The target was a Mut7-C RNase domain-containing protein from Halobacteria: MPTEGSADDDEPTADGETPRVLLDVMCGKLATYLRMCGYDAAYALDRGIEDDDRLLSLAADEERTLITRDRELAARAADAVLLTERDVLDQLRELAAAGYPVALADEPTRCGACNGRVERVDSEGGDDGDDADPPEYVPNDRRPAWRCRDCGRWFWKGGHWESVAERLAEV

The starting design was a 71-residue minibinder: PPPLPPNLEDAPDDAIDIAEYLYQNYGDAEEYLRALREAGRRGDMQELKRLVREMMREFGLKDFWFRLLYQ

Computed backbone of the complex, before any changes:
């Protein structure tokens, strides 16, 4: 008998249970937005993918939904979203209509630059002497900061975060 | 900011953003702009992807999309 309710969720969420996605080479800007929305969003060029066959293999191996503007590639993938818009905000609207929430995460969980996990850094500063102090461009006003485990980049809820929030509010 | 080159508007997609960045920050990117425009006119998705890969690798554009959004 086929199993009922095999739990392939057709309704992704915006929290830590959002679908894992893989962005084709022409969707790099979208990958950054989705990371800021809490998605585990791999990007083809970050992974050194040089052709479509390897991209499809990666999507299958890591059980990621492929996001692409390439119609023929999308047709070859087991699970894909085909985008038709050129502008990233319109692409986000396409994803939202397809059931992918596009709200800025309450707390950063993914690095917008590299997709690494970010970790909150307490206001008292570092636990490692070399990496304890944030760079000067990070506010020192007691607001929370996060640091990427992979690339070391710092994040906080400041002007750039608010600017992205404004753009997403129009999606 | 420098004006957008006239032929950039014929190039589609993310490639426009990369080509515009190269033009504004590295000077001569005309070969890539021409190739992107030709591939875009043909709807040649494979050539567009190849050009994006080459530009990103050749110019070491690590973090490009992140920097673009935070500017």
């Amino acid at each position: 008998m086929p199993t009922e309710g095999s739990a392939d969720d057709d309704e992704p969420t915006a929290d830590g249970e959002t679908p894992r996605v893989l962005l084709d080479v022409m969707c790099g800007k979208l990958a950054t937005y989705l990371r800021m929305c809490g998605y585990d969003a791999a990007y083809a060029l970050d992974r050194g993918i040089e052709d479509d066959d390897r991209l499809l293999s990666l999507a299958a191996d890591e059980e990621r939904t492929l996001i692409t503007r390439d119609r023929e590639l999308a047709a070859r993938a087991a699970d894909a979203v085909l985008l038709t818009e050129r502008d990233v905000l319109d692409q986000l609207r396409e994803l939202a209509a397809a059931g992918y929430p596009v709200a800025l995460a309450d707390e950063p969980t993914r690095c917008g630059a590299c997709n690494g996990r970010v970790e909150r850094v307490d206001s008292e500063g570092g636990d490692d002497g070399d990496d304890a102090d944030p760079p000067e461009y990070v506010p020192n006003d007691r607001r929370p900061a996060w640091r990427c485990r992979d690339c070391g980049r710092w994040f906080w809820k400041g002007g750039h975060w608010e600017s992205v929030a404004e753009r997403l509010a129009e999606v | 900011p420098p004006p957008l080159p006239p032929n950039l508007e014929d190039a589609p997609d993310d490639a426009i953003d990369i080509a515009e960045y190269l033009y504004q920050n590295y000077g001569d990117a005309e070969e890539y702009l021409r190739a992107l425009r030709e591939a875009g006119r043909r709807g040649d998705m494979q050539e567009l992807k190849r050009l994006v890969r080459e530009m990103m690798r050749e110019f070491g554009l690590k973090d490009f999309w992140f920097r673009l959004l935070y500017q």

The site ran from an acidic patch on the target (Asp24, Asp52, Asp70), past Val25 and Met26, along the helix bearing Gly28, Lys29, Thr32 and Tyr33, to Arg153, Phe155 and His160. The binder covered it mainly with helices 1, 3 and 4. All structures and binding effects here were computed, and none was measured.

The first design changed the binder's glutamate 31 to proline and tryptophan 65 to phenylalanine. Glu31 had no lasting target contact, while Trp65 lay against the target's Gly28, Lys29 and Tyr43, hydrogen-bonding to the tyrosine. The modelled interaction got stronger, and this became the working design. Phe65 kept Gly28 and Lys29 but gave up Tyr43, suggesting that the hydrogen bond was dispensable. Pro31 made no steady contact, though an indirect contribution remained possible.

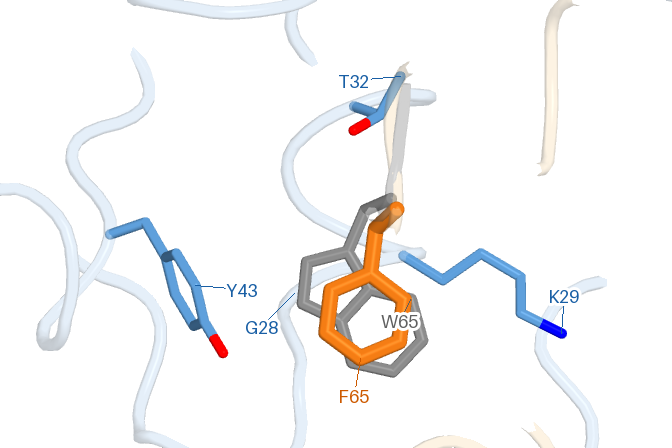
Tryptophan 65 to phenylalanine near Gly28, Lys29 and Tyr43, with the old side chain gray, the new one orange and target residues blue. Each close-up shows one of several predicted models, with close polar atoms joined by dashes; the text goes by what most predictions agree on, which may be fewer bonds.

Next came lysine 49 to asparagine and phenylalanine 66 to alanine. Lys49 had formed salt bridges with the target's acidic patch, and Phe66 had rested on Gly112, Ala113, Arg153 and Phe155. Computed binding went down. Asn49 offered the patch only a hydrogen bond to Asp24, Ala66 reached only Ala113, and the binder shifted. Lost charge pairing and lost packing probably both mattered.

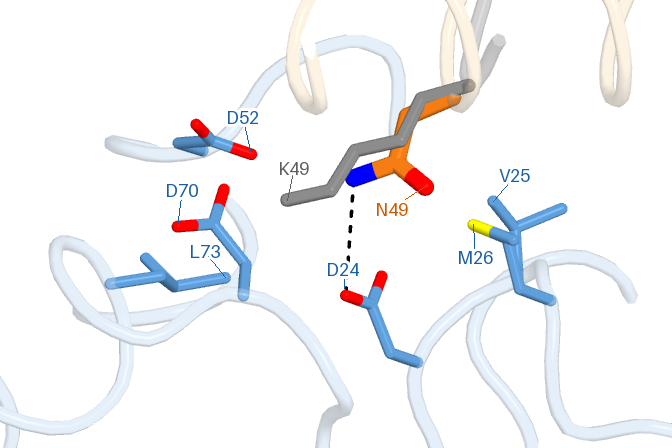
Lysine 49 to asparagine beside the target's Asp24, Asp52 and Asp70.

Arginine 67 to glutamate was tried alone, replacing a binder residue with no consistent target contact. It was predicted to strengthen binding and was carried forward. Glu67 formed a salt bridge with the target's Arg153, which already paired with the binder's Asp63. The likely benefit was putting an attractive charge where a repulsive one had been.

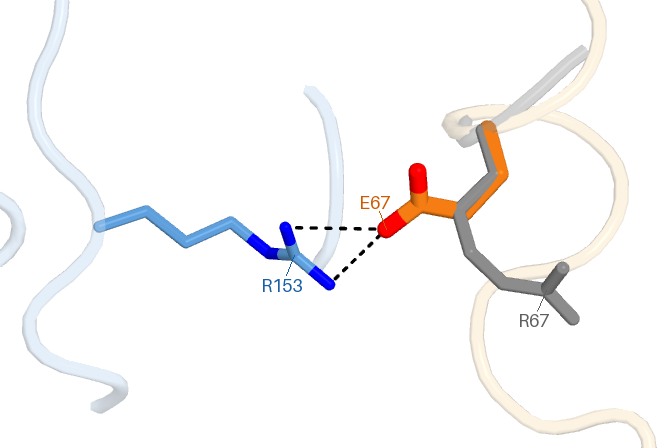
Arginine 67 to glutamate next to the target's Arg153.

Another design combined phenylalanine 65 to serine with leucine 69 to glutamine. These binder residues had covered the target helix, Phe65 at Gly28 and Lys29, and Leu69 at Lys29, Thr32 and Tyr33. The result was a large predicted loss. The binder moved, leaving Ser65 grazing Ala113 and Gln69 grazing Trp156 and His160. Polar side chains apparently could not replace that hydrophobic cover.

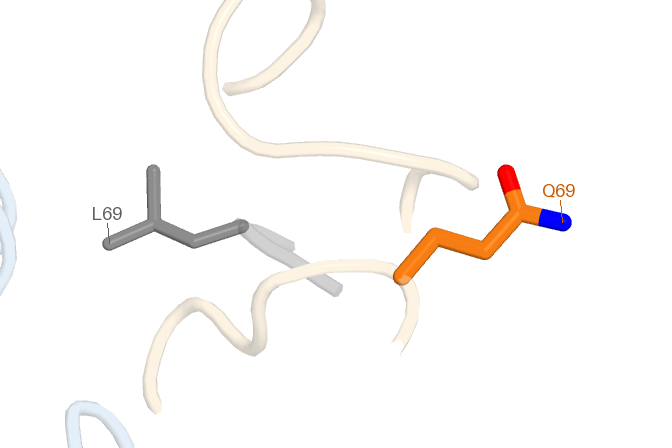
Leucine 69 to glutamine, with the old binder overlaid on the new pose and no target residue close enough to draw.

Aspartate 14 to glycine was paired with tyrosine 70 to methionine. Asp14 had hydrogen-bonded to the backbone of the target's Gly28 and Lys29, and Tyr70 had leaned on Met36 and His160. The modelled interaction got much weaker. Gly14 merely brushed Met26, while Met70 held His160 but lost Met36. Aspartate suits the exposed backbone NH groups at the start of a helix, so removing it was plausibly costly, although Met70 may have contributed.

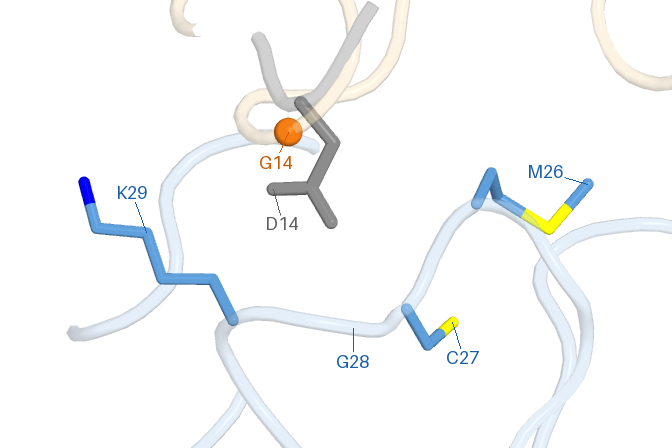
Aspartate 14 to glycine beside target residues Met26 through Lys29.

The binder's salt bridges to the acidic patch and Arg153 were then altered by lysine 49 to glutamate and glutamate 67 to arginine. Computed binding fell sharply. Glu49 sat close to the like charges of Asp24, Asp52 and Asp70, and Arg67 found no steady partner. Undoing the earlier gain at 67 presumably explained part of the drop, with repulsion at 49 adding to it.

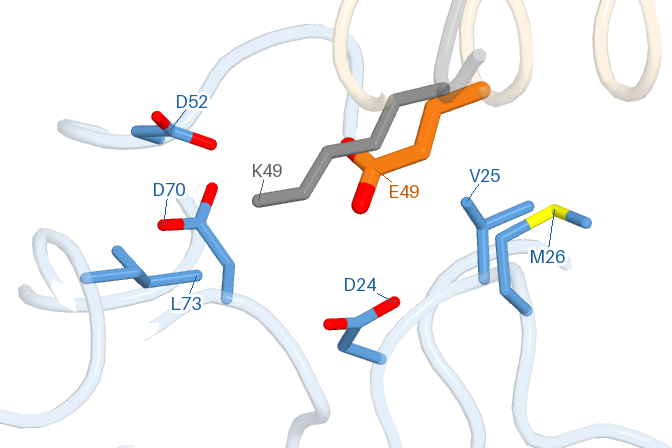
Lysine 49 to glutamate among the target's Asp24, Asp52 and Asp70.

On helix 3, leucine 48 to phenylalanine came with arginine 53 to methionine. Leu48 had touched the target's Met26, while Arg53 lay along Val25, Leu45 and Glu50 and hydrogen-bonded to the Ile49 backbone. The pair was expected to reduce affinity greatly. Both new residues kept those packing partners, but the hydrogen bond vanished and the binder shifted. Extra bulk at 48 or the lost positive charge near Glu50 could have been responsible.

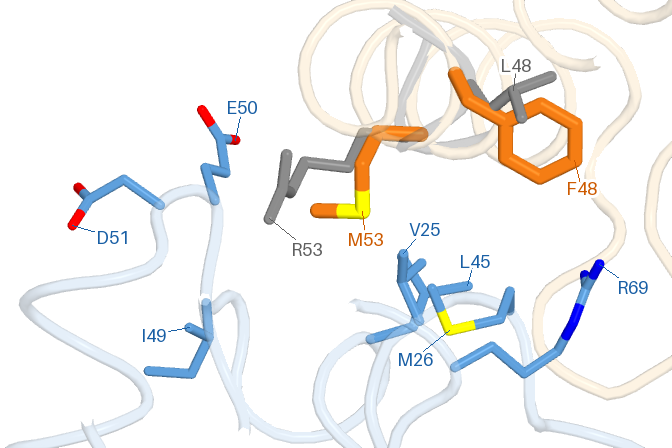
Arginine 53 to methionine and leucine 48 to phenylalanine, with the target's Val25, Met26, Leu45 and Glu50.

Valine 52 to isoleucine and phenylalanine 66 to tyrosine followed. Val52 had sat on the target's Val25 and Met26, and Phe66 on Gly112, Ala113, Arg153 and Phe155. Computed binding stayed about level, so the working design was unchanged. Both replacements kept the same partners, consistent with room for an added methyl at 52 and a hydroxyl at 66.

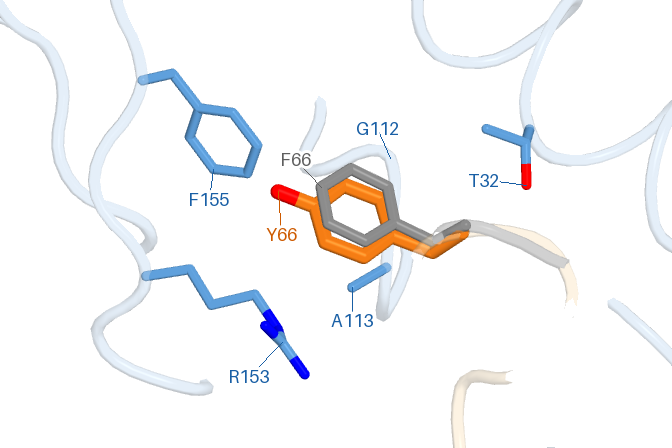
Phenylalanine 66 to tyrosine near the target's Gly112, Ala113, Arg153 and Phe155.

On helix 4, phenylalanine 65 to tyrosine was combined with leucine 68 to asparagine. Phe65 had covered the target's Gly28 and Lys29, and Leu68 had only skimmed Lys29. This was predicted to weaken binding severely. Tyr65 kept the same partners and Asn68 had none, so the contacts explained little. A poorly accommodated hydroxyl or asparagine's low helix propensity might have been the cause.

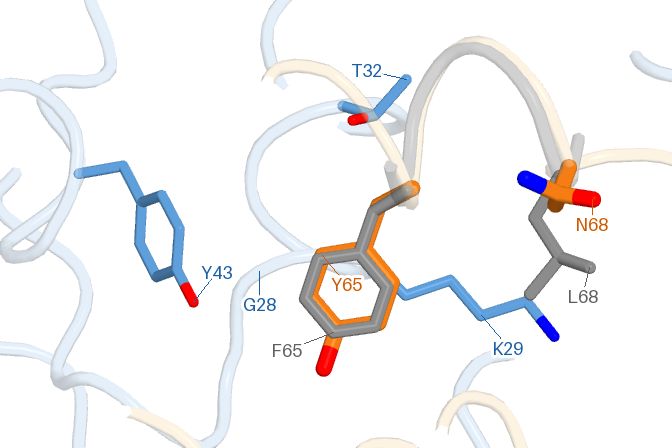
Phenylalanine 65 to tyrosine and leucine 68 to asparagine near the target's Gly28, Lys29, Thr32 and Tyr43.

The next mutations were isoleucine 16 to serine and phenylalanine 66 to glutamine. Ile16 had just reached the target's Arg86, whereas Phe66 spanned the surface from Gly112 to Phe155. The modelled interaction got weaker. Ser16 had no regular contact and Gln66 retained only Ala113. As with alanine at 66, the missing ring was a likely cause, though it was not isolated.

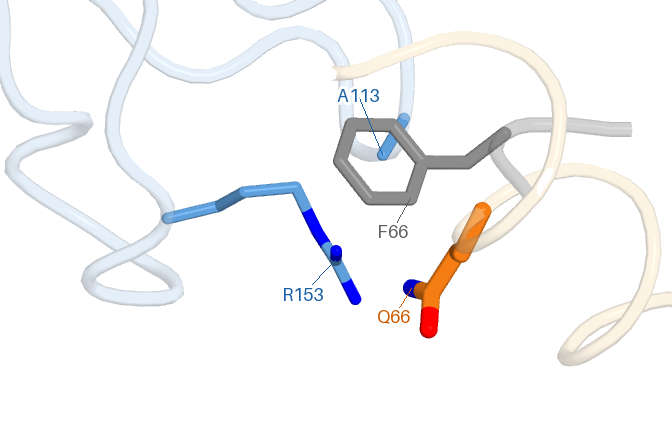
Phenylalanine 66 to glutamine near the target's Ala113 and Arg153, with the old binder overlaid on the new pose.

Leucine 48 to methionine changed a single binder residue, which had been resting on the target's Met26. Computed binding dropped. Met48 hardly reached Met26, and the binder slid so that its Pro12 and Asp14 also left that residue. A similar shift had accompanied phenylalanine at 48, suggesting that leucine's compact, branched shape helped seat the binder.

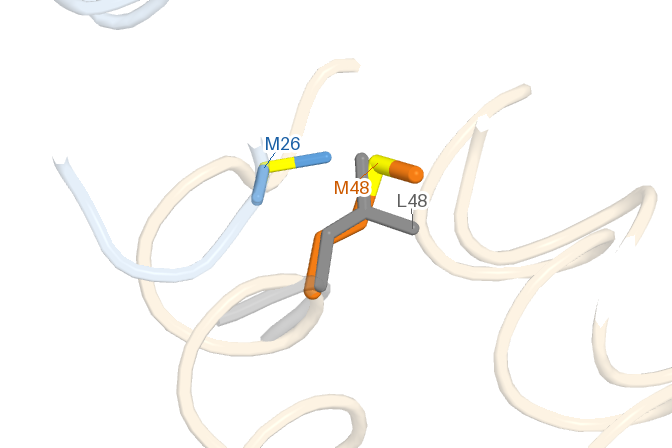
Leucine 48 to methionine beside the target's Met26.

Phenylalanine 66 to leucine was then tested with leucine 68 to valine. The old residues had contacted the target's Gly112, Ala113, Arg153 and Phe155 and, faintly, Lys29, respectively. A large predicted loss followed. Leu66 touched Thr32 and Ala113 but missed Arg153 and Phe155, and Val68 made no lasting contact. Hydrophobicity alone seemed insufficient at 66, although valine, a poorer helix former than leucine, may also have hurt.

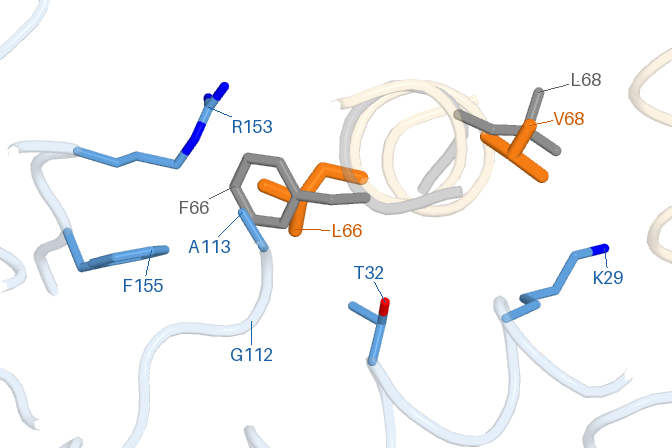
Phenylalanine 66 to leucine and leucine 68 to valine, with the target's Lys29, Thr32, Ala113, Arg153 and Phe155.

Another design carried methionine 45 to lysine and phenylalanine 66 to tryptophan. Met45 had lain against the target's Arg69 and Asp70, and Phe66 against its usual partners, including Arg153. Computed binding went down steeply. Lys45 kept only Asp70, and Trp66 picked up Thr32 but lost Arg153. The larger ring may have fitted badly, or the lysine may have been repelled by Arg69.

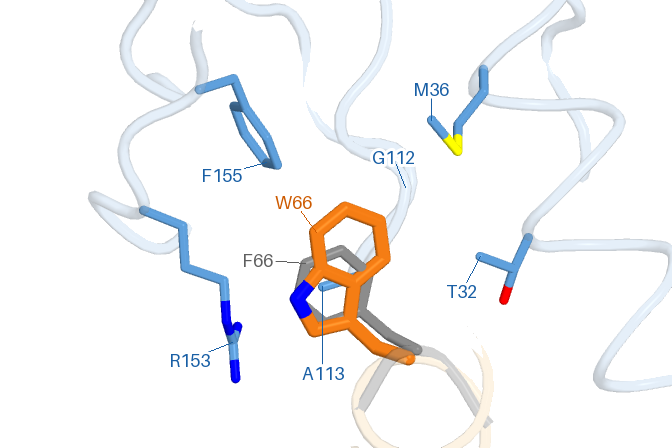
Phenylalanine 66 to tryptophan among the target's Thr32, Gly112, Ala113, Arg153 and Phe155.

Alanine 11 to leucine was combined with valine 52 to isoleucine. Ala11 had made a backbone hydrogen bond to the target's Arg86, and Val52 had touched Val25 and Met26. The pair was expected to enhance affinity, and both joined the working design. Ile52 kept the same partners and Leu11 only grazed Arg86, but the binder's Asp13 gained a salt bridge to Lys29 and a backbone hydrogen bond to Arg86. Since Ile52 had appeared in a neutral design, a rearrangement around Leu11 was a plausible but unproven explanation.

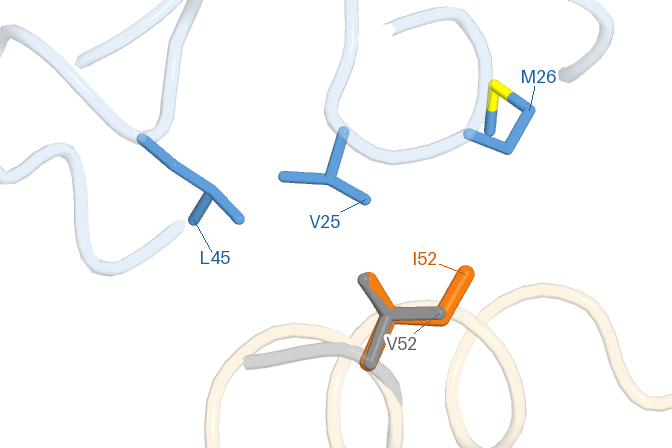
Valine 52 to isoleucine near the target's Val25, Met26 and Leu45.

Aspartate 63 to asparagine came with tyrosine 70 to arginine. Asp63 had formed a salt bridge with the target's Arg153, and Tyr70 had contacted Met36 and His160. Computed binding was essentially unchanged, and neither mutation was kept. Asn63 lost the salt bridge and Arg70 touched only His160. Glu67 may have been a sufficient partner for Arg153, or the two effects may have cancelled.

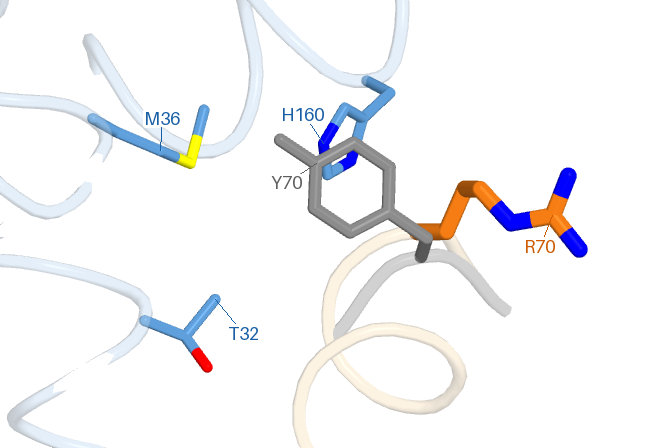
Tyrosine 70 to arginine near the target's Thr32, Met36 and His160.

The best design overall carried Leu11, Pro31, Ile52, Phe65 and Glu67. It had a confidently modelled interface and was predicted to bind far more strongly than the start: PPPLPPNLEDLPDDAIDIAEYLYQNYGDAEPYLRALREAGRRGDMQELKRLIREMMREFGLKDFFFELLYQ

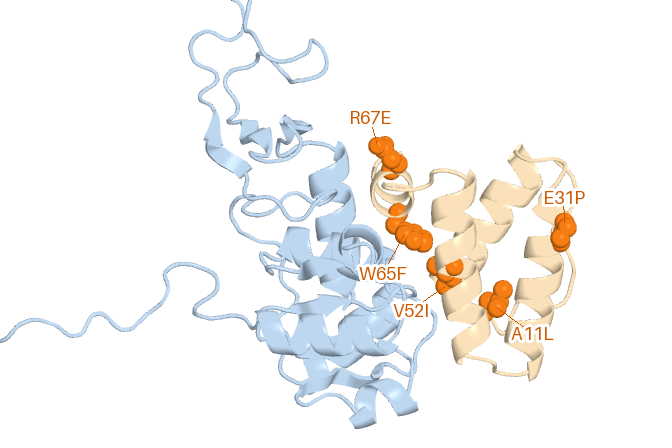
The final complex, with the target pale blue, the binder pale orange and side chains that differ from the start as orange spheres.

For this target, the predictions favored hydrophobic cover from the binder's helix 4: Phe65 and Leu69 on the helix starting at Gly28, and phenylalanine or tyrosine at 66 against Arg153 and Phe155. They also favored matched charges, with Lys49 in the acidic patch and Glu67 facing Arg153. Around Val25 and Met26, the preferred binder residues were Leu48, Ile52 or Val52, and Arg53, with Asp14 bonding to the nearby target backbone. Positions 63 and 70 looked more tolerant.

The predictions argued against an acid at 49, arginine at 67, polar residues at 65 and 69, and a non-aromatic or oversized side chain at 66. Replacing Met45 or Leu68 also accompanied predicted losses. Only the preferences at 48 and 67 came from single mutations, so the others rested on paired changes and were less certain.